Side-chain swaps in a nanobody against a Methanosarcina protein

The target is a low-complexity protein from Methanosarcina: MDKEKGCGMFTIKESNLNEGYFEGTNLKGLNLPGAELMEVNLEGTNLKGANLKGANLKGANLEGANLERADLSWAILRGANLEATNLIKANLKKANLKKADLFMANLEGANLKETHFLSFNQFSKVKTLYDAKLDEEFLTLLKGKYPCLFRSLEQQFLEHQNNLLL

The starting binder is a nanobody: QVQLQESGGGLVQPGGSLRLSCAASGRINSNDLSSWFRQAPGKEREFVAVAIWSTGKTFYADSVQGRFTVSRDDAKNTVYLQMNSLKPEDTAVYYCAILRLSRRSPAYAYWGQGTQVTVSS

A model of the two together, with the target as the first chain:
């Protein structure tokens, strides 16, 4: 299925998008700047709009969490599990993503300027980088190596369907 | 597990003060976080305050910063929200929550049933 530079995977575990206000996994809008959350299990939590600026999330489990529009600027996410995480329009400016697992993470519209990561290959298996904000040097390199990640999910899906028809 | 009951709400004039209590009927772990949220009629629930007891740090929504203070009494297993200089826009049902974090289990929040605060001229 993945016939182009590391993209084309559309069947994955979905992020938690539950917006119920009184469920135990709903932490929408939580304000914890600078919090010490090393290795904490936040799998599947709804953290939409949360303030986690500068939080220490080293090694935290955020698999399937909803971090849409969350502020993670300056956060330490070294070694964090961000598999299938919803990061749509999240602010990751100056976050430390070294060794983070971004498999099928949705980074649509995310602010990734000045992020720290080991190499651009760390982004090869994300769900999308459509509309993401990156430093120009890395944007050019990533578009060159993984161009399909910068097309909308609708465009990626249509290209996937066309490839299956060949 | 943890049951929470808010109290101390009521009717107050603008500029007045109230202290909300959140009594817990189960074990509160030292690494739990205490938080307050509120919900006005027709609006989404919004964050008010959080206390990180392991570090002593507290954080507040911009709309209440400088007017509201979170505190606790460990002997009574109770968290407080002191609300000063109340405004009509503070009118809402106030909910306390205990956020339990661990390395093993996914995070979970225990919610109270809420207490009404009404600020009217």
């Amino acid at each position: 299925m993945d016939k182009e530079k590391g993209c084309g995977m559309f069947t994955i575990k979905e992020s938690n998008l539950n917006e119920g206000y009184f469920e135990g996994t709903n932490l929408k809008g939580l304000n914890l700047p600078g919090a010490e959350l090393m290795e904490v299990n936040l799998e599947g939590t709804n953290l939409k709009g949360a303030n986690l600026k500068g939080a220490n999330l080293k090694g935290a489990n955020l698999e399937g969490a909803n971090l849409e529009r969350a502020d993670l600027s300056w956060a330490i996410l070294r070694g964090a599990n961000l598999e299938a995480t919803n990061l749509i329009k999240a602010n990751l400016k100056k976050a430390n993503l070294k060794k983070a697992d971004l498999f099928m993470a949705n980074l649509e519209g995310a602010n990734l300027k000045e992020t720290h990561f080991l190499s651009f290959n760390q982004f090869s298996k994300v769900k999308t980088l459509y509309d993401a904000k990156l430093d120009e040097e890395f944007l050019t390199l990533l578009k060159g190596k993984y161009p399909c990640l910068f097309r909308s999910l609708e465009q990626q899906f249509l290209e996937h369907q066309n490839n299956l028809l060949l | 597990q943890v049951q929470l009951q808010e109290s101390g709400g009521g009717l107050v004039q603008p500029g007045g003060s109230l202290r909300l209590s959140c009594a817990a009927s189960g074990r509160i772990n030292s690494n739990d976080l205490s938080s307050w949220f509120r919900q006005a009629p027709g609006k989404e629930r919004e964050f008010v305050a959080v206390a990180i007891w392991s570090t002593g740090k507290t954080f507040y929504a911009d709309s209440v910063q400088g007017r509201f203070t979170v505190s606790r009494d460990d002997a009574k297993n109770t968290v407080y929200l002191q609300m000063n200089s109340l405004k009509p826009e503070d009118t809402a049902v106030y909910y306390c929550a205990i956020l339990r974090l661990s390395r093993r289990s996914p995070a979970y929040a225990y919610w109270g049933q809420g207490t009404q605060v009404t600020v009217s001229s």

The site lies in target loops, at T25 through E43 and at T45, with starting contacts also reaching Y21, F22 and G24. Nanobody positions are numbered straight along the chain. Every structure and every effect of a swap described here is computed, not measured.

Y108, in the binder's CDR3, rests against target G24. What is the likely effect of swapping Y to H at position 108? Likely no real change in binding, so the starting design stays. The histidine only grazes target T25, which suggests that the tyrosine's contact is worth little.

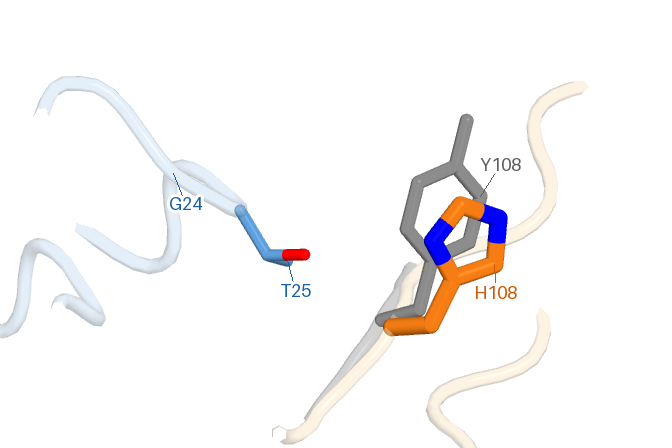
Y to H at binder position 108 beside target G24 and T25, with the old side chain gray, the new one orange and target residues blue. Here and below, any dashes link polar atoms that lie close in one sampled model; the description keeps to bonds found in a majority of the models.

Binder L99, also in CDR3, packs against target L27 and L30. How does L to I at position 99 affect complex formation? The complex is predicted to be favoured, and this variant becomes the best design so far. Isoleucine touches the same two leucines, so the contacts do not explain the gain. Its branch near the backbone may suit this hydrophobic spot better.

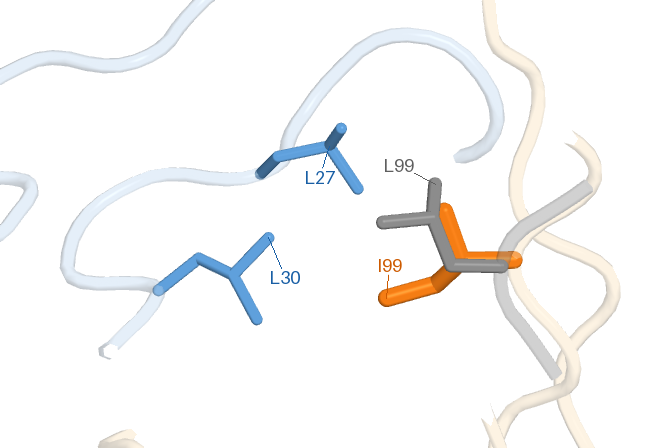
L to I at binder position 99, with target L27 and L30.

S35, in the binder's CDR1, just brushes target L30. Does S to R at position 35 strengthen binding? No, predicted binding gets far weaker, and the swap is dropped. No reliable complex emerges, plausibly because a long, charged side chain has no room beside the target's leucine.

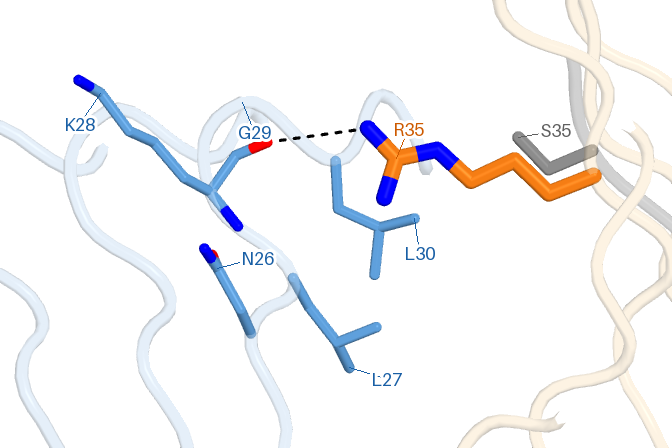
S to R at binder position 35, with target N26 through L30.

The next variant swaps L to Y at position 33 in CDR1 and P to T at position 106 in CDR3, where the old residues lie against target L32 and N41 respectively. Would you agree that it beats the best design so far? The prediction disagrees: it binds far worse and is set aside. Its placement on the target is uncertain. Tyrosine may crowd L32, or losing proline may loosen CDR3, but the pair cannot be separated here.

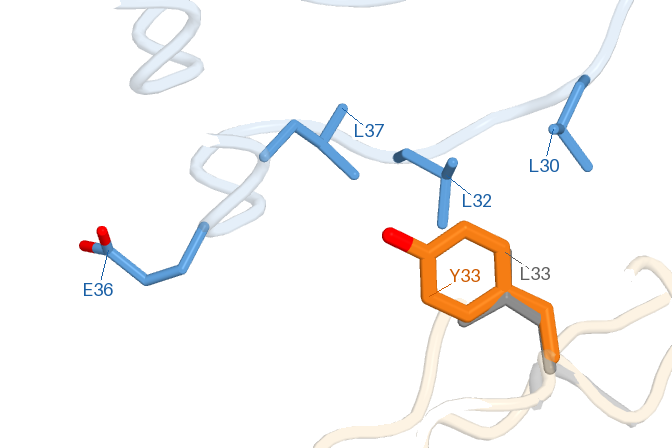
L to Y at binder position 33, overlaid on the earlier design's pose, with target L30, L32, E36 and L37.

Binder S35, with its light touch on target L30, is now swapped from S to Y. Is binding stronger or weaker? Much weaker, by prediction, and the serine stays. Again there is no dependable binding arrangement. Since both a charged and an aromatic replacement fail, size is the likely problem.

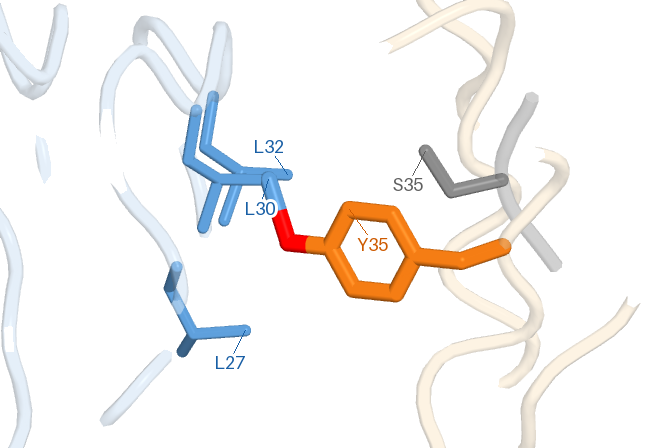
S to Y at binder position 35, with target L27, L30 and L32.

Binder Y108 still lies against target G24. What should we expect from Y to T at position 108? Likely a gain in binding, and the swap is kept alongside I99. Threonine itself hardly reaches target T25, but contacts shift around it. Binder F47 gains target G29, binder F59 gains target N31, and the backbone of binder A107 hydrogen-bonds to T25. Binder A109 loses its packing and hydrogen bond with G24, and I99 loses L30. Removing the ring, which histidine does not do, may let the nanobody settle differently.

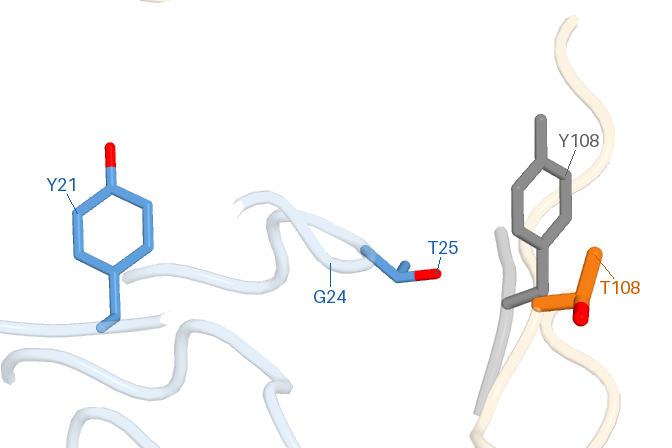
Y to T at binder position 108, with target Y21, G24 and T25.

In the binder's CDR3, R103 packs against target E39 and forms a salt bridge with it, while P106 rests on target N41. What happens to complex formation with R to N at position 103 and P to T at position 106? It is predicted to be disfavoured, so neither is kept. N103 only skims target E39, V40 and N41, T106 hydrogen-bonds to the backbone of target E43, and binder L101 loses target V40. The missing salt bridge is a plausible cost, though the proline swap may contribute.

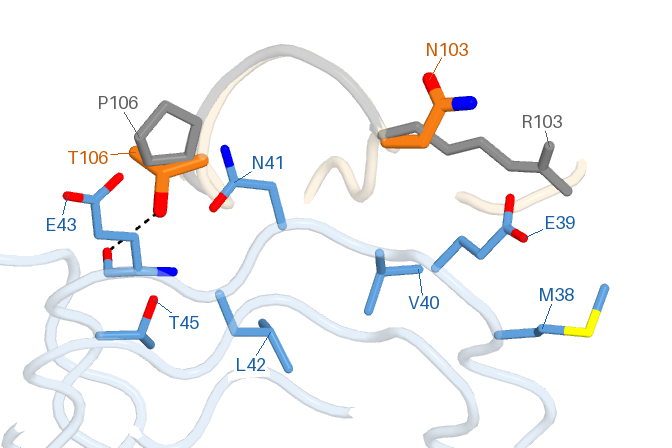
R to N at binder position 103 and P to T at 106, with target M38 through E43 and T45.

Binder L101 packs against target V40, and S105, further along CDR3, grazes target N41. Do L to K at position 101 and S to T at position 105 together strengthen binding? No, modelled binding falls sharply, and both are discarded. The complex cannot be placed with confidence. A charge beside a hydrophobic valine could be costly, but this variant does not isolate it.

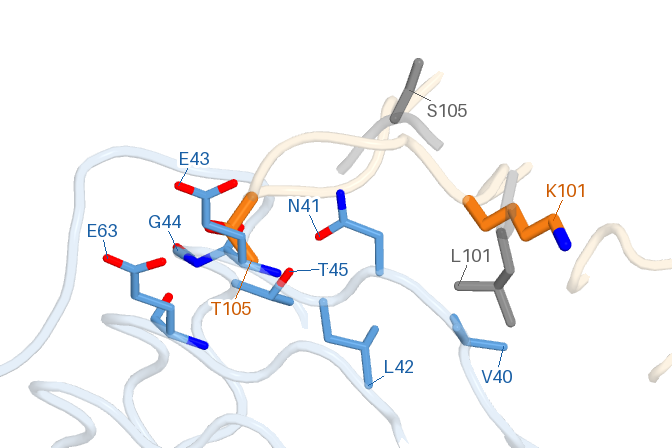
L to K at binder position 101 and S to T at 105, overlaid on the earlier design's pose, with target V40 through T45 and E63.

Binder I99 now packs against target L27. Would you accept the claim that I to M at position 99 makes a better binder? The prediction rejects it: binding is far worse, so isoleucine stays. Methionine still touches L27, while binder L101 loses target V40. That hardly explains so large a drop, but with isoleucine ahead of both leucine and methionine, shape seems to matter as well as hydrophobicity.

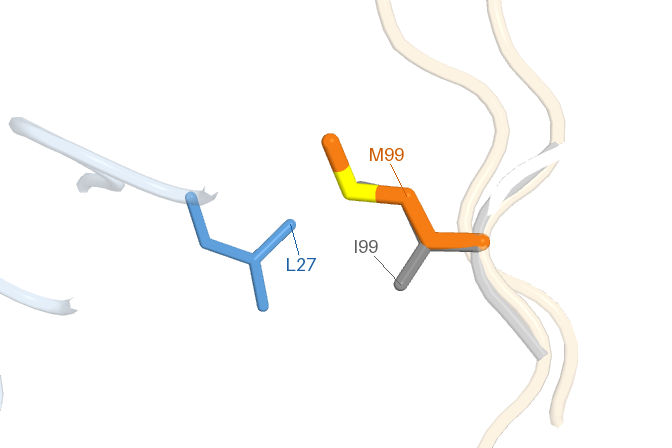
I to M at binder position 99, with target L27.

In the best design so far, binder L33 only brushes target L30 and L32. Is binding stronger or weaker with L to I at position 33? Weaker, as computed, and leucine is retained. Isoleucine packs against L32 and binder I99 regains L30, while binder L101 loses target V40. These contacts give no clear reason for the loss. Branching near the backbone may simply fit CDR1 less well.

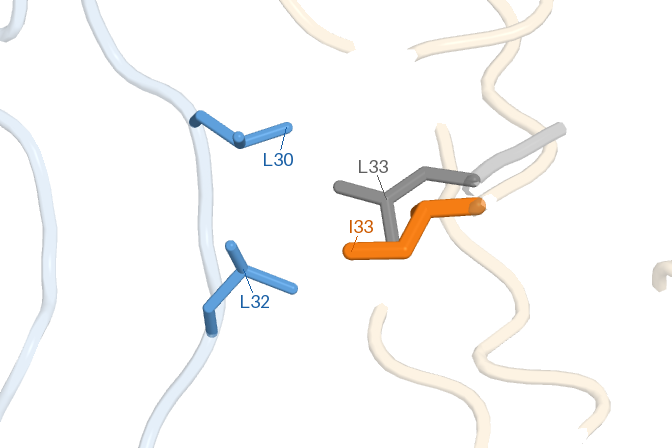
L to I at binder position 33, with target L30 and L32.

S102, in the binder's CDR3, makes a backbone-to-backbone hydrogen bond with target N41. What is the likely effect of S to D at position 102? Probably no real change in predicted binding, so serine stays. Aspartate keeps the bond, which needs no particular side chain. Binder L101 loses target V40 here too, so that contact alone is unlikely to explain the earlier drops.

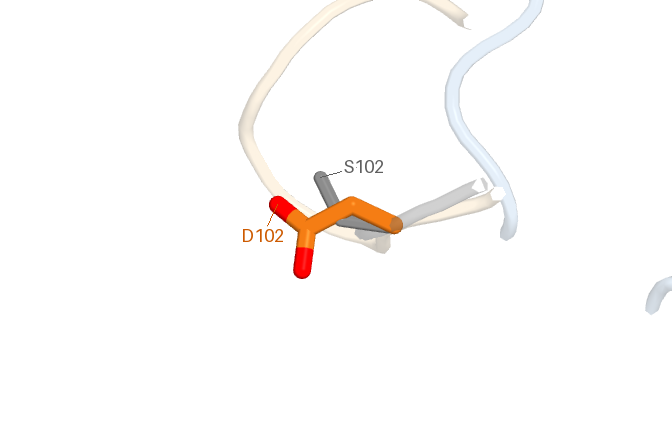
S to D at binder position 102, with no target residue near enough to be drawn.

V50, in the binder's CDR2, nestles against target L30 and L32. How does V to F at position 50 affect complex formation? It is predicted to be strongly disfavoured, and the swap is dropped. No trustworthy pose remains. The ring is probably too large for a space that valine already fills.

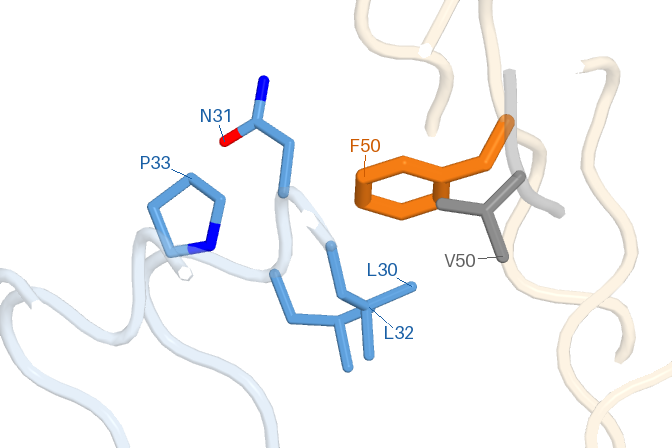
V to F at binder position 50, with target L30 through P33.

Binder L101 still rests against target V40. Does L to A at position 101, with no other change, strengthen binding? No, it is predicted to become far weaker, so leucine stays. The binder has no well-defined placement. Because the V40 contact can go at little cost, leucine may matter more for supporting CDR3, a role that neither alanine nor lysine would be likely to fill.

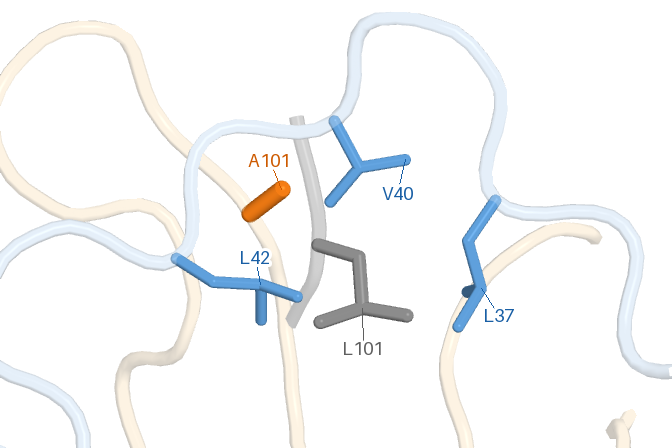
L to A at binder position 101, overlaid on the earlier design's pose, with target L37, V40 and L42.

Neither I28 in the binder's CDR1 nor T55 in its CDR2 touches the target consistently. Would you agree that I to T at position 28 with T to Q at position 55 improves on the best design so far? The prediction agrees, and both swaps are carried forward. T28 still makes no lasting contact, but Q55 packs against target E36 and hydrogen-bonds to its backbone. Binder K57 gains a hydrogen bond to the backbone of target G34, I99 regains L30, and L101 loses V40. Glutamine's longer polar reach is a plausible explanation, although neither swap is tested alone.

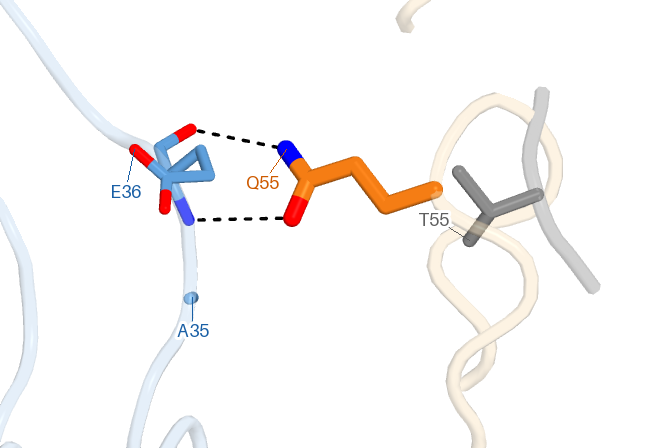
T to Q at binder position 55, with target A35 and E36.

Binder Q55 now holds target E36, and F59, also in CDR2, lies across target N31, L32 and P33. With Q to Y at position 55 and F to Q at position 59, is binding stronger or weaker? Far weaker in the model, and neither swap is kept. Y55 makes no consistent contact, Q59 keeps N31 and P33 but loses L32, and binder K57 loses its bond to G34. Lost hydrogen bonds and lost hydrophobic cover may both contribute.

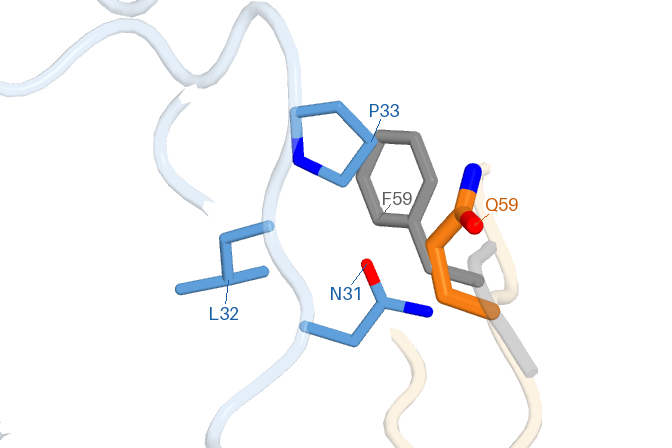
F to Q at binder position 59, with target N31, L32 and P33.

The best design overall carries T28, Q55, I99 and T108. It is predicted to bind far better than the start, with a confidently modelled interface: QVQLQESGGGLVQPGGSLRLSCAASGRTNSNDLSSWFRQAPGKEREFVAVAIWSQGKTFYADSVQGRFTVSRDDAKNTVYLQMNSLKPEDTAVYYCAIIRLSRRSPATAYWGQGTQVTVSS

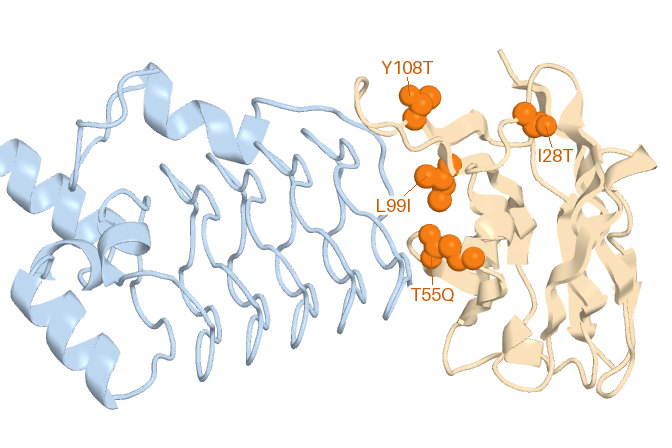
The final complex, with the target pale blue, the binder pale orange and side chains that differ from the start as orange spheres.

The predictions favour closely fitted hydrophobic side chains over target L27, L30 and L32: isoleucine at binder position 99, valine at 50 and leucine at 33. Binder F47, I52 and F59 extend this cover along target G29 through P33. Around it, the favoured design pairs binder E44 with target K28 and binder R103 with target E39, and reaches the backbone of target E36 and G34 with the long polar residues Q55 and K57. The CDR3 backbone at 102, 104 and 107 hydrogen-bonds to target N41, with P106 packed alongside.

The predictions also favour leucine at binder position 101 and a small threonine at 108, while 102 tolerates aspartate. They argue against bulk at 35 or 50, methionine at 99, isoleucine at 33 and alanine at 101. Replacing R103, P106, Q55 or F59 also looks risky, though that evidence comes only from paired swaps.